# Antibody Fv variants against a DUF2778 domain-containing protein

Target, a DUF2778 domain-containing protein: MTWEYDVATHTFTRDGESYTADYAGASGYKDDTSQECVKNSGPLPRGTYTIGAPHHSPHTGKYTLDLTPSSLNDMCGRSAFRIHGASKAHPLDSSEGCIVAPLSVRKSIWESGDTELKVK

Starting Fv (chains numbered sequentially; H: marks heavy-chain residues, L: marks light-chain residues, and target residues have no prefix): VH: QITLKESGPTLVKPTQTLTLTCTFSGFSLSNSKLGVSWIRQPPGKALEWLASIYVGDNKYNNPSLKSRLTVTKDTSKNQVVLTMTNMDPVDTATYYCARLLLKETFTWTLDIWGQGTLVTVSS VL: DIQMTQSPSSLSTSVGDRVTITCRASQDISDWFAWYQQKPGKAPKLLIYAADNLQSGVASRFSGSGSGTDFTFTISSLQPEDVATYFCQQSMDGTYTFGQGTKLEIK

In silico complex, binder last:
Amino acid sequence: MTWEYDVATHTFTRDGESYTADYAGASGYKDDTSQECVKNSGPLPRGTYTIGAPHHSPHTGKYTLDLTPSSLNDMCGRSAFRIHGASKAHPLDSSEGCIVAPLSVRKSIWESGDTELKVK
Amino acid sequence: QITLKESGPTLVKPTQTLTLTCTFSGFSLSNSKLGVSWIRQPPGKALEWLASIYVGDNKYNNPSLKSRLTVTKDTSKNQVVLTMTNMDPVDTATYYCARLLLKETFTWTLDIWGQGTLVTVSS
Amino acid sequence: DIQMTQSPSSLSTSVGDRVTITCRASQDISDWFAWYQQKPGKAPKLLIYAADNLQSGVASRFSGSGSGTDFTFTISSLQPEDVATYFCQQSMDGTYTFGQGTKLEIK
């Protein structure tokens, strides 16, 4: 099965089930795919990503899932995307566009065993 | 009963490619809370993590060795294979495979280890 | 790249003594941290996970504490069977880094 994330609705879907995230993108740019090439602000670009194993990141907190883009994605020169929780932001590199989602949603994603994500 | 066992050559020559197989029983890599790691220990020295593989062919290599390492799995055979190219005498070590478990604290631990296999690299 | 520095590198004490080993991470790793015991000629054994959780089947004289960068491992009363090398390990960022080890001996 493949996970899908709809940027405009901030919703993950898999196997007919929906899981609501909090947002992607900085204030003023949240959940707007027309802004996906705006560095440090727009939501993550549409395309295919591989979901990594959960880990602690000092920047993004516990149960952070790294997103590795397919080489076929147009990333607009942006990198370092993740699915992480809502917490205090540390000073950022070029990754302001990560998907912010509750722990329960992040656990559901990883525990499914399906690591392909299509962002649309 | 959960077990892991390392198998492969115990002697390789410099520049050769090492291939080690971890055969395990009592668990499956289709389980997202489980993984397998390769770790080595030169005689009398510290442990060094080499590579890990998880569900969905998700994997990580030690950055200092990444161009030399390939890790693959065969879930149906309960096997994980480590390939390490361009072996050198400094790579002489005991090689372990170990089970990764995602604990309730969300920490990955190496909770069950194989007995290890000594690989000597010399001419 | 996260470095783990253990102290001391070796320790010789008497049966019944309290043993303390410390480990410092080069950056904040929260509680993504574990302690392992390796007896001579054997594979390592997990003792403590998430800094302070005792692994099932491990004796209660072993304990851990700490969070962030500074971690402590304690044996409350050293027993003869505790002769081993002890390793700390971080598991943050999808990598695993071990400390150099502390060799524990009995006088």

Every structure described here, and every gain, loss or lack of change in binding, is computed rather than measured.

## Design 1: L:M92Y

L:M92Y would impair recognition of the target. True?

Result: True, recognition is predicted to be greatly impaired. L:Met92, in CDR-L3, rests against His56 and Pro58 in a target loop, whereas the tyrosine variant cannot be placed reliably on the target. A flexible chain may fit this loop better than a rigid ring. The starting design remains the incumbent, the best so far.

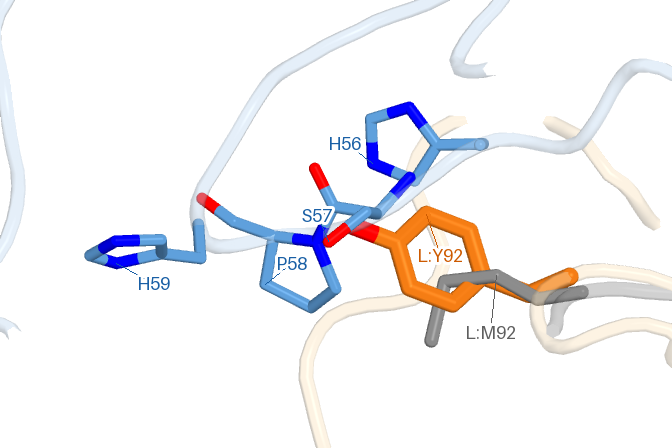
L:M92Y laid onto the incumbent's pose near His56, Ser57, Pro58 and His59, with the old side chain gray, the new one orange and target residues blue. Only one of the repeated predictions is pictured each time, with dashes for its possible hydrogen bonds; some don't hold up in repeat predictions, and the text doesn't count them.

## Design 2: H:S32K

Tell me plainly: does H:S32K help or harm binding?

Result: It harms predicted binding severely. H:Ser32, in CDR-H1, nestles against Trp110 and Glu111 on a target helix, hydrogen bonding to Trp110 through its own backbone and also to the backbone of Glu111. Lysine yields no trustworthy pose, perhaps because it is too long for so close an approach. Serine stays.

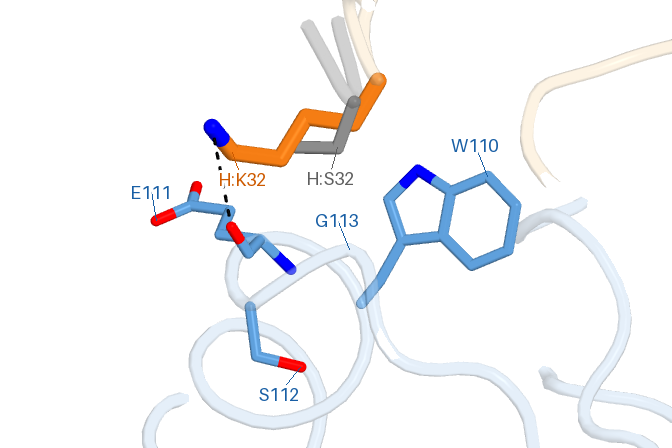
H:S32K beside Trp110, Glu111, Ser112 and Gly113.

## Design 3: L:D31N

Can you tell me whether L:D31N improves or worsens binding to the target?

Result: It worsens computed binding. L:Asp31, in CDR-L1, only grazes Lys62, and the variant's placement is uncertain. Removing a negative charge near a lysine could cost some attraction, but so faint a contact does not establish the cause. Aspartate is retained.

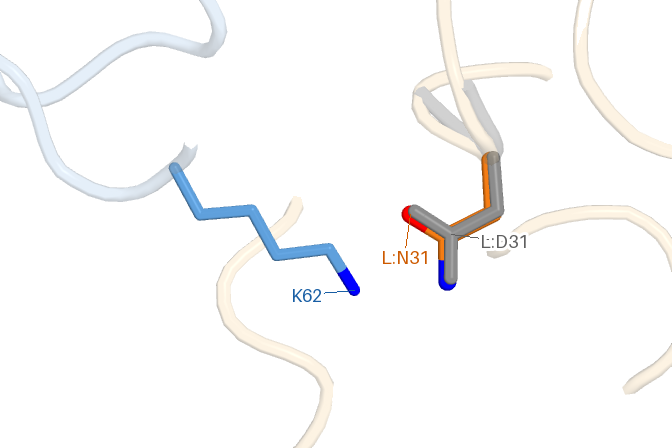
L:D31N laid onto the incumbent's pose near Lys62.

## Design 4: H:S32N

For the H:S32N variant, what is the direction of any change in binding?

Result: Downward: modelled binding deteriorates. Serine sits against Trp110 and Glu111, but asparagine gives no dependable complex to compare. The penalty is smaller than with lysine, which suggests that this spot grows less tolerant as the side chain reaches farther out. The incumbent stands.

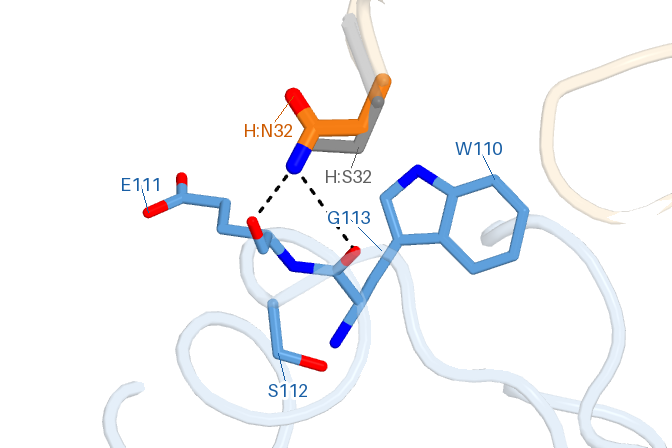
H:S32N with the target stretch from Trp110 to Gly113.

## Design 5: H:N58V

Could I trouble you to assess whether H:N58V makes this a better or a worse binder?

Result: A far better binder, by prediction. H:Asn58, in CDR-H2, hydrogen bonds to the backbone of Ile51 and lies against Gly52 and Trp110. Valine gives up the bond, keeps both packing partners and adds Thr115. Elsewhere, H:Tyr60 settles against Ala53 and L:Trp32 gains a hydrogen bond to His56.

A compact nonpolar group probably suits the surface beside Trp110 better than an amide, which is costly to strip of water. H:N58V is carried forward in the new incumbent.

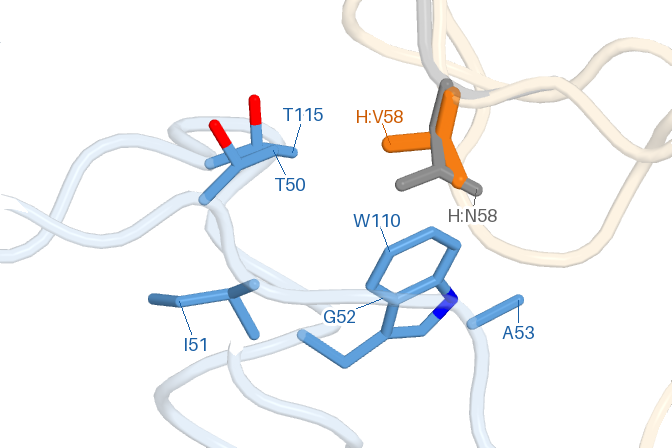
H:N58V among Thr50, Ile51, Gly52, Ala53, Trp110 and Thr115.

## Design 6: H:S32P

Can you tell me, please, whether binding gets worse or better with H:S32P?

Result: Better, the prediction says. In the current incumbent, H:Ser32 contacts Trp110 and Glu111 and makes a backbone hydrogen bond to Trp110. Proline does the same, so contacts alone do not explain the gain. Its ring may steady CDR-H1 without projecting as far as lysine or asparagine. H:S32P joins H:N58V in the incumbent.

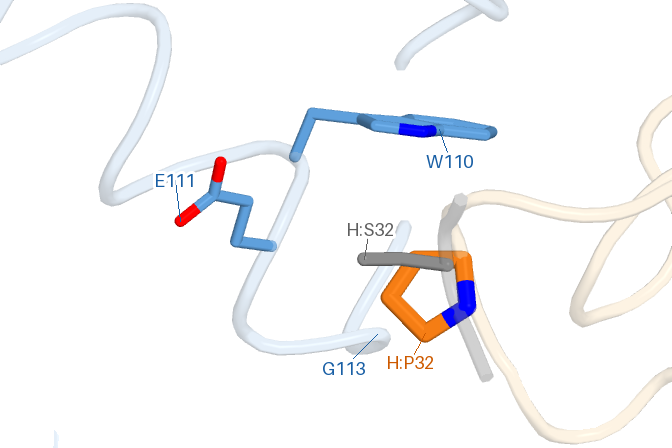
H:S32P next to Trp110, Glu111 and Gly113.

## Design 7: H:W108A

H:W108A would impair recognition of the target. True?

Result: True, and the computed loss is large. H:Trp108, in CDR-H3, leans on Pro54 and hydrogen bonds to its backbone. Alanine's methyl group offers neither the broad surface nor the hydrogen bond donor of an indole, which may be why no convincing pose emerges. Tryptophan stays.

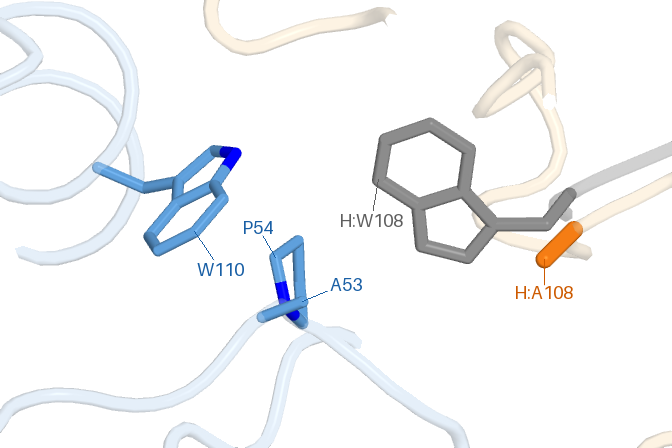
H:W108A with Ala53, Pro54 and Trp110.

## Design 8: L:W32L

Tell me plainly: does L:W32L help or harm binding?

Result: Neither, really; predicted binding is about the same. L:Trp32, in CDR-L1, touches His56 and Lys62 and hydrogen bonds to His56. Leucine keeps only the packing with His56. Meanwhile L:Asp31 forms a salt bridge with Lys62, L:Asp93 meets His55 and H:Pro32 reaches Gly113, gains that may offset the losses. The substitution is not adopted.

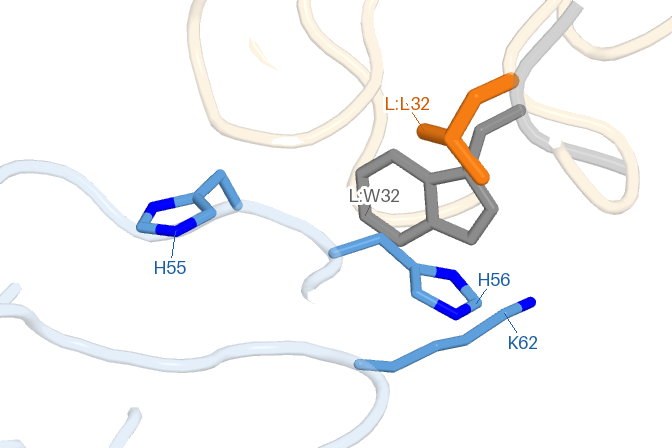
L:W32L beside His55, His56 and Lys62.

## Design 9: L:D93A

Can you tell me whether L:D93A improves or worsens binding to the target?

Result: Neither; it looks neutral in the model. L:Asp93, in CDR-L3, hydrogen bonds to Ser57, lies against Ser57 and Pro58, and shares a backbone-to-backbone hydrogen bond with His56. Alanine preserves only the backbone bond, which suggests that the acidic side chain adds little overall. The incumbent is unchanged.

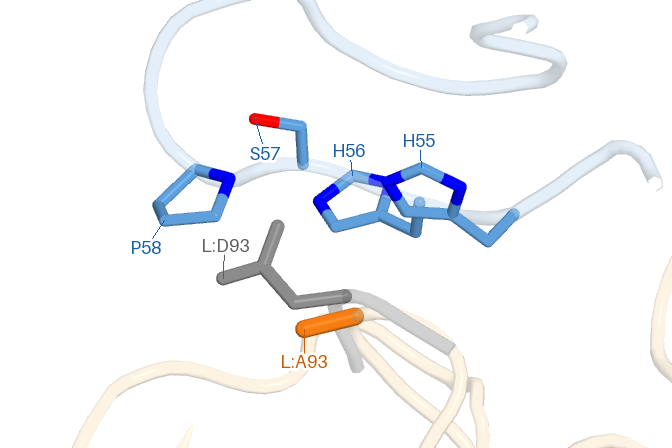
L:D93A with His55, His56, Ser57 and Pro58.

## Design 10: L:D93G

For the L:D93G variant, which way does binding move, if at all?

Result: No directional change is predicted. Glycine also drops the contacts with Ser57 and Pro58 while holding the backbone bond to His56. Even removing the side chain, which usually loosens a loop, seems to be tolerated here. The incumbent keeps aspartate.

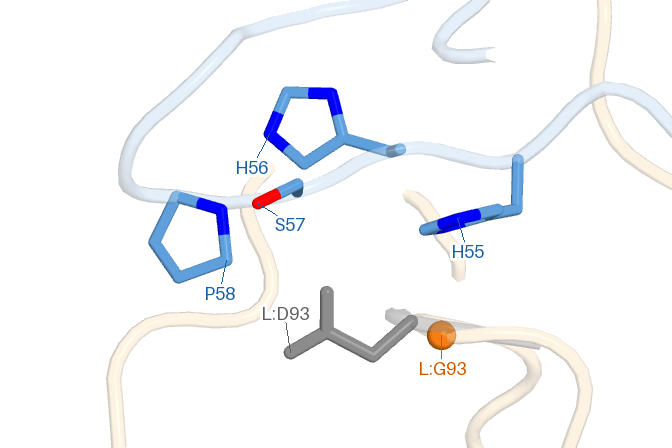
L:D93G along the target loop from His55 to Pro58.

## Design 11: L:D93T

Could I trouble you to assess whether L:D93T makes this a better or a worse binder?

Result: Neither; it is expected to stay comparable. Threonine merely brushes His55 and His56, losing the backbone bond as well as aspartate's contacts with Ser57 and Pro58. Even the bond that alanine and glycine preserve therefore appears dispensable. The incumbent stands.

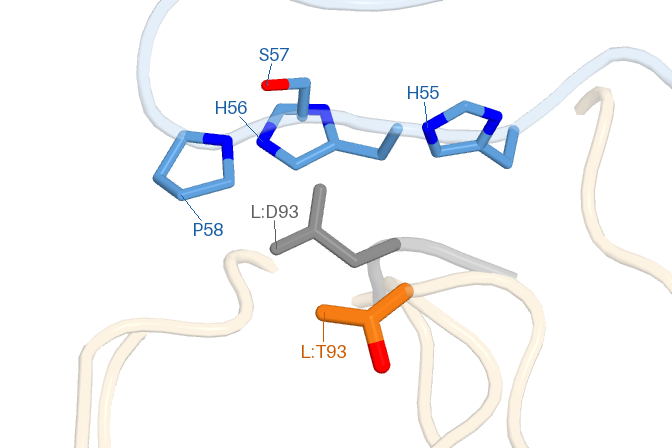
L:D93T near His55, His56, Ser57 and Pro58.

## Design 12: H:Y54L

Can you tell me, please, whether binding gets worse or better with H:Y54L?

Result: Worse, as modelled. H:Tyr54, in CDR-H2, presses against Ala53 and Trp110, which leucine hardly reaches. H:Val58 also loses contact with Gly52, and L:Asp93 trades its hydrogen bonds with His56 and Ser57 for one with His55. The flat aromatic ring probably fills space that the shorter, branched leucine cannot. Tyrosine is retained.

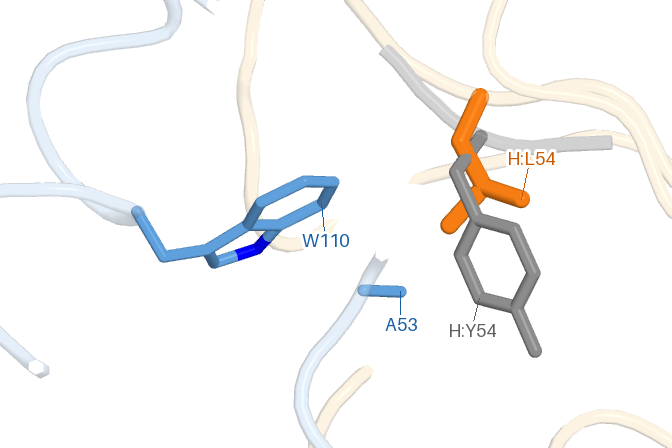
H:Y54L beside Ala53 and Trp110.

## Design 13: L:W32V

L:W32V would impair recognition of the target. True?

Result: Not true; recognition is predicted to improve. Valine still sits against His56, though it lacks tryptophan's hydrogen bond to that residue and its contact with Lys62. The gains appear in the heavy chain, where H:Tyr54 now hydrogen bonds to His55 while H:Tyr60 and H:Trp108 close against the same histidine.

A smaller residue may let this target loop settle toward the heavy chain. Leucine brings neither these heavy-chain contacts with His55 nor a benefit, so the exact size or shape seems to matter. L:W32V enters the incumbent.

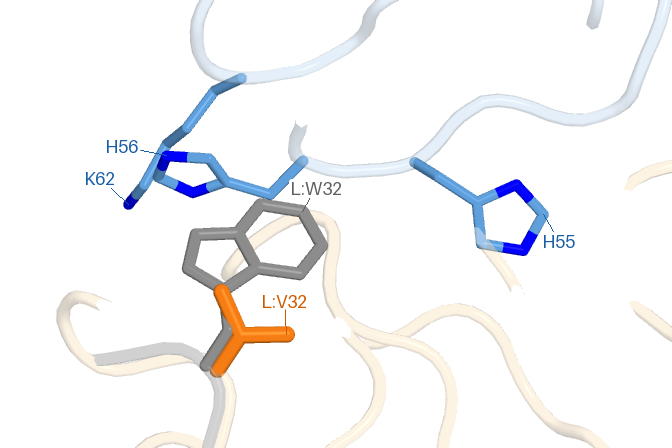
L:W32V with His55, His56 and Lys62.

## Design 14: L:G94T

Tell me plainly: does L:G94T help or harm binding?

Result: Neither, really; computed binding holds about level. L:Gly94, in CDR-L3, only skims His55. Threonine makes fuller contact with it, and L:Asp93 joins in, but H:Tyr54, H:Tyr60 and H:Trp108 all lose their hold on that histidine. This looks like an even exchange of partners, and glycine stays.

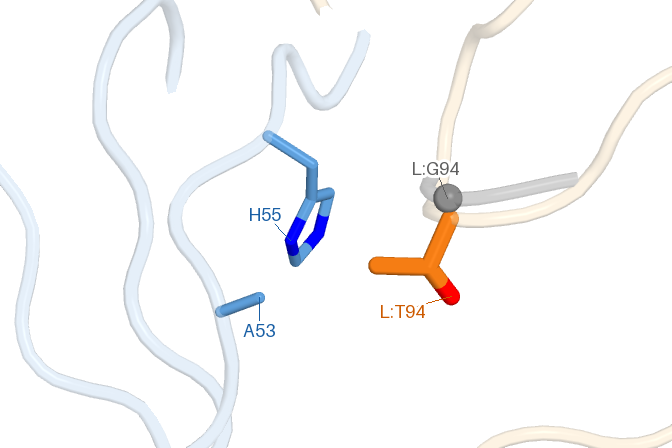
L:G94T near Ala53 and His55.

## Design 15: L:M92Y

Can you tell me whether L:M92Y, now made in the current incumbent, improves or worsens binding?

Result: It worsens predicted binding. Tyrosine contacts His56, Ser57 and Pro58 just as methionine does, yet His55 loses its hydrogen bond with H:Tyr54 and its packing with H:Tyr60 and H:Trp108. The bulky ring may nudge the target loop without giving His55 new partners, as L:G94T does. A poor fit would also agree with the larger penalty in the starting design. Methionine stays.

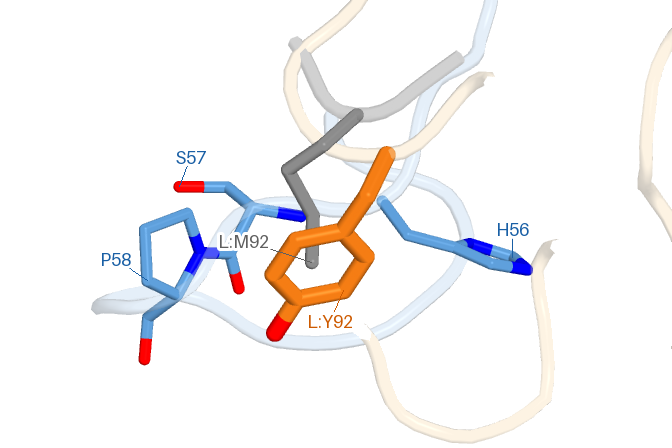
L:M92Y beside His56, Ser57 and Pro58.

## Which design ranks highest overall?

Design 13, carrying H:S32P, H:N58V and L:W32V, ranks highest. It is predicted to bind far better than the starting design, and its interface is modelled with confidence.

Its sequence: VH: QITLKESGPTLVKPTQTLTLTCTFSGFSLSNPKLGVSWIRQPPGKALEWLASIYVGDVKYNNPSLKSRLTVTKDTSKNQVVLTMTNMDPVDTATYYCARLLLKETFTWTLDIWGQGTLVTVSS VL: DIQMTQSPSSLSTSVGDRVTITCRASQDISDVFAWYQQKPGKAPKLLIYAADNLQSGVASRFSGSGSGTDFTFTISSLQPEDVATYFCQQSMDGTYTFGQGTKLEIK

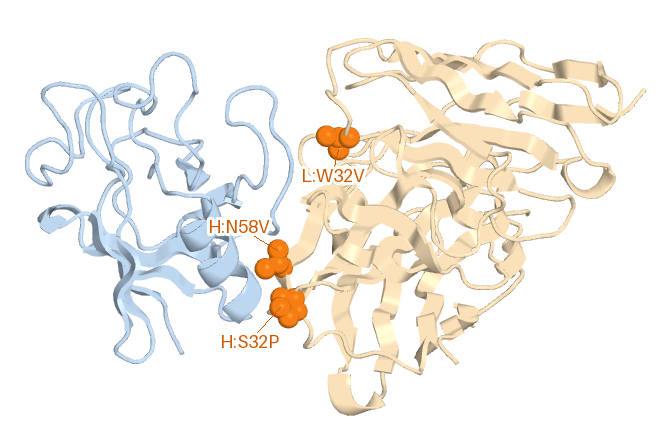
The whole final complex, with the target pale blue, the binder pale orange and the side chains of H:S32P, H:N58V and L:W32V as orange spheres.

## What does this target want from a binder?

The predictions favor close, largely nonpolar packing around Trp110: compact proline at H:32, valine over asparagine at H:58, and tyrosine's ring over leucine at H:54. H:Val55 also contacts Trp110, and H:Phe106 meets Tyr63, Leu103 and Lys107, though neither binder position is tested here.

Along the target loop from Ala53 to Pro58, they favor tryptophan at H:108 against Pro54, with H:Tyr54, H:Tyr60 and H:Trp108 gathered around His55. Beside His56 they prefer a small, branched valine at L:32 and a flexible methionine at L:92. Position L:93 accepts alanine, glycine or threonine, and L:94 accepts threonine, without clear gain or loss.

They argue against lysine or asparagine at H:32, tyrosine at L:92, trimming the aromatic residues at H:54 and H:108, and neutralizing L:Asp31 with asparagine. Overall, fit appears to matter more than keeping every hydrogen bond, since both favored valines replace residues that make one.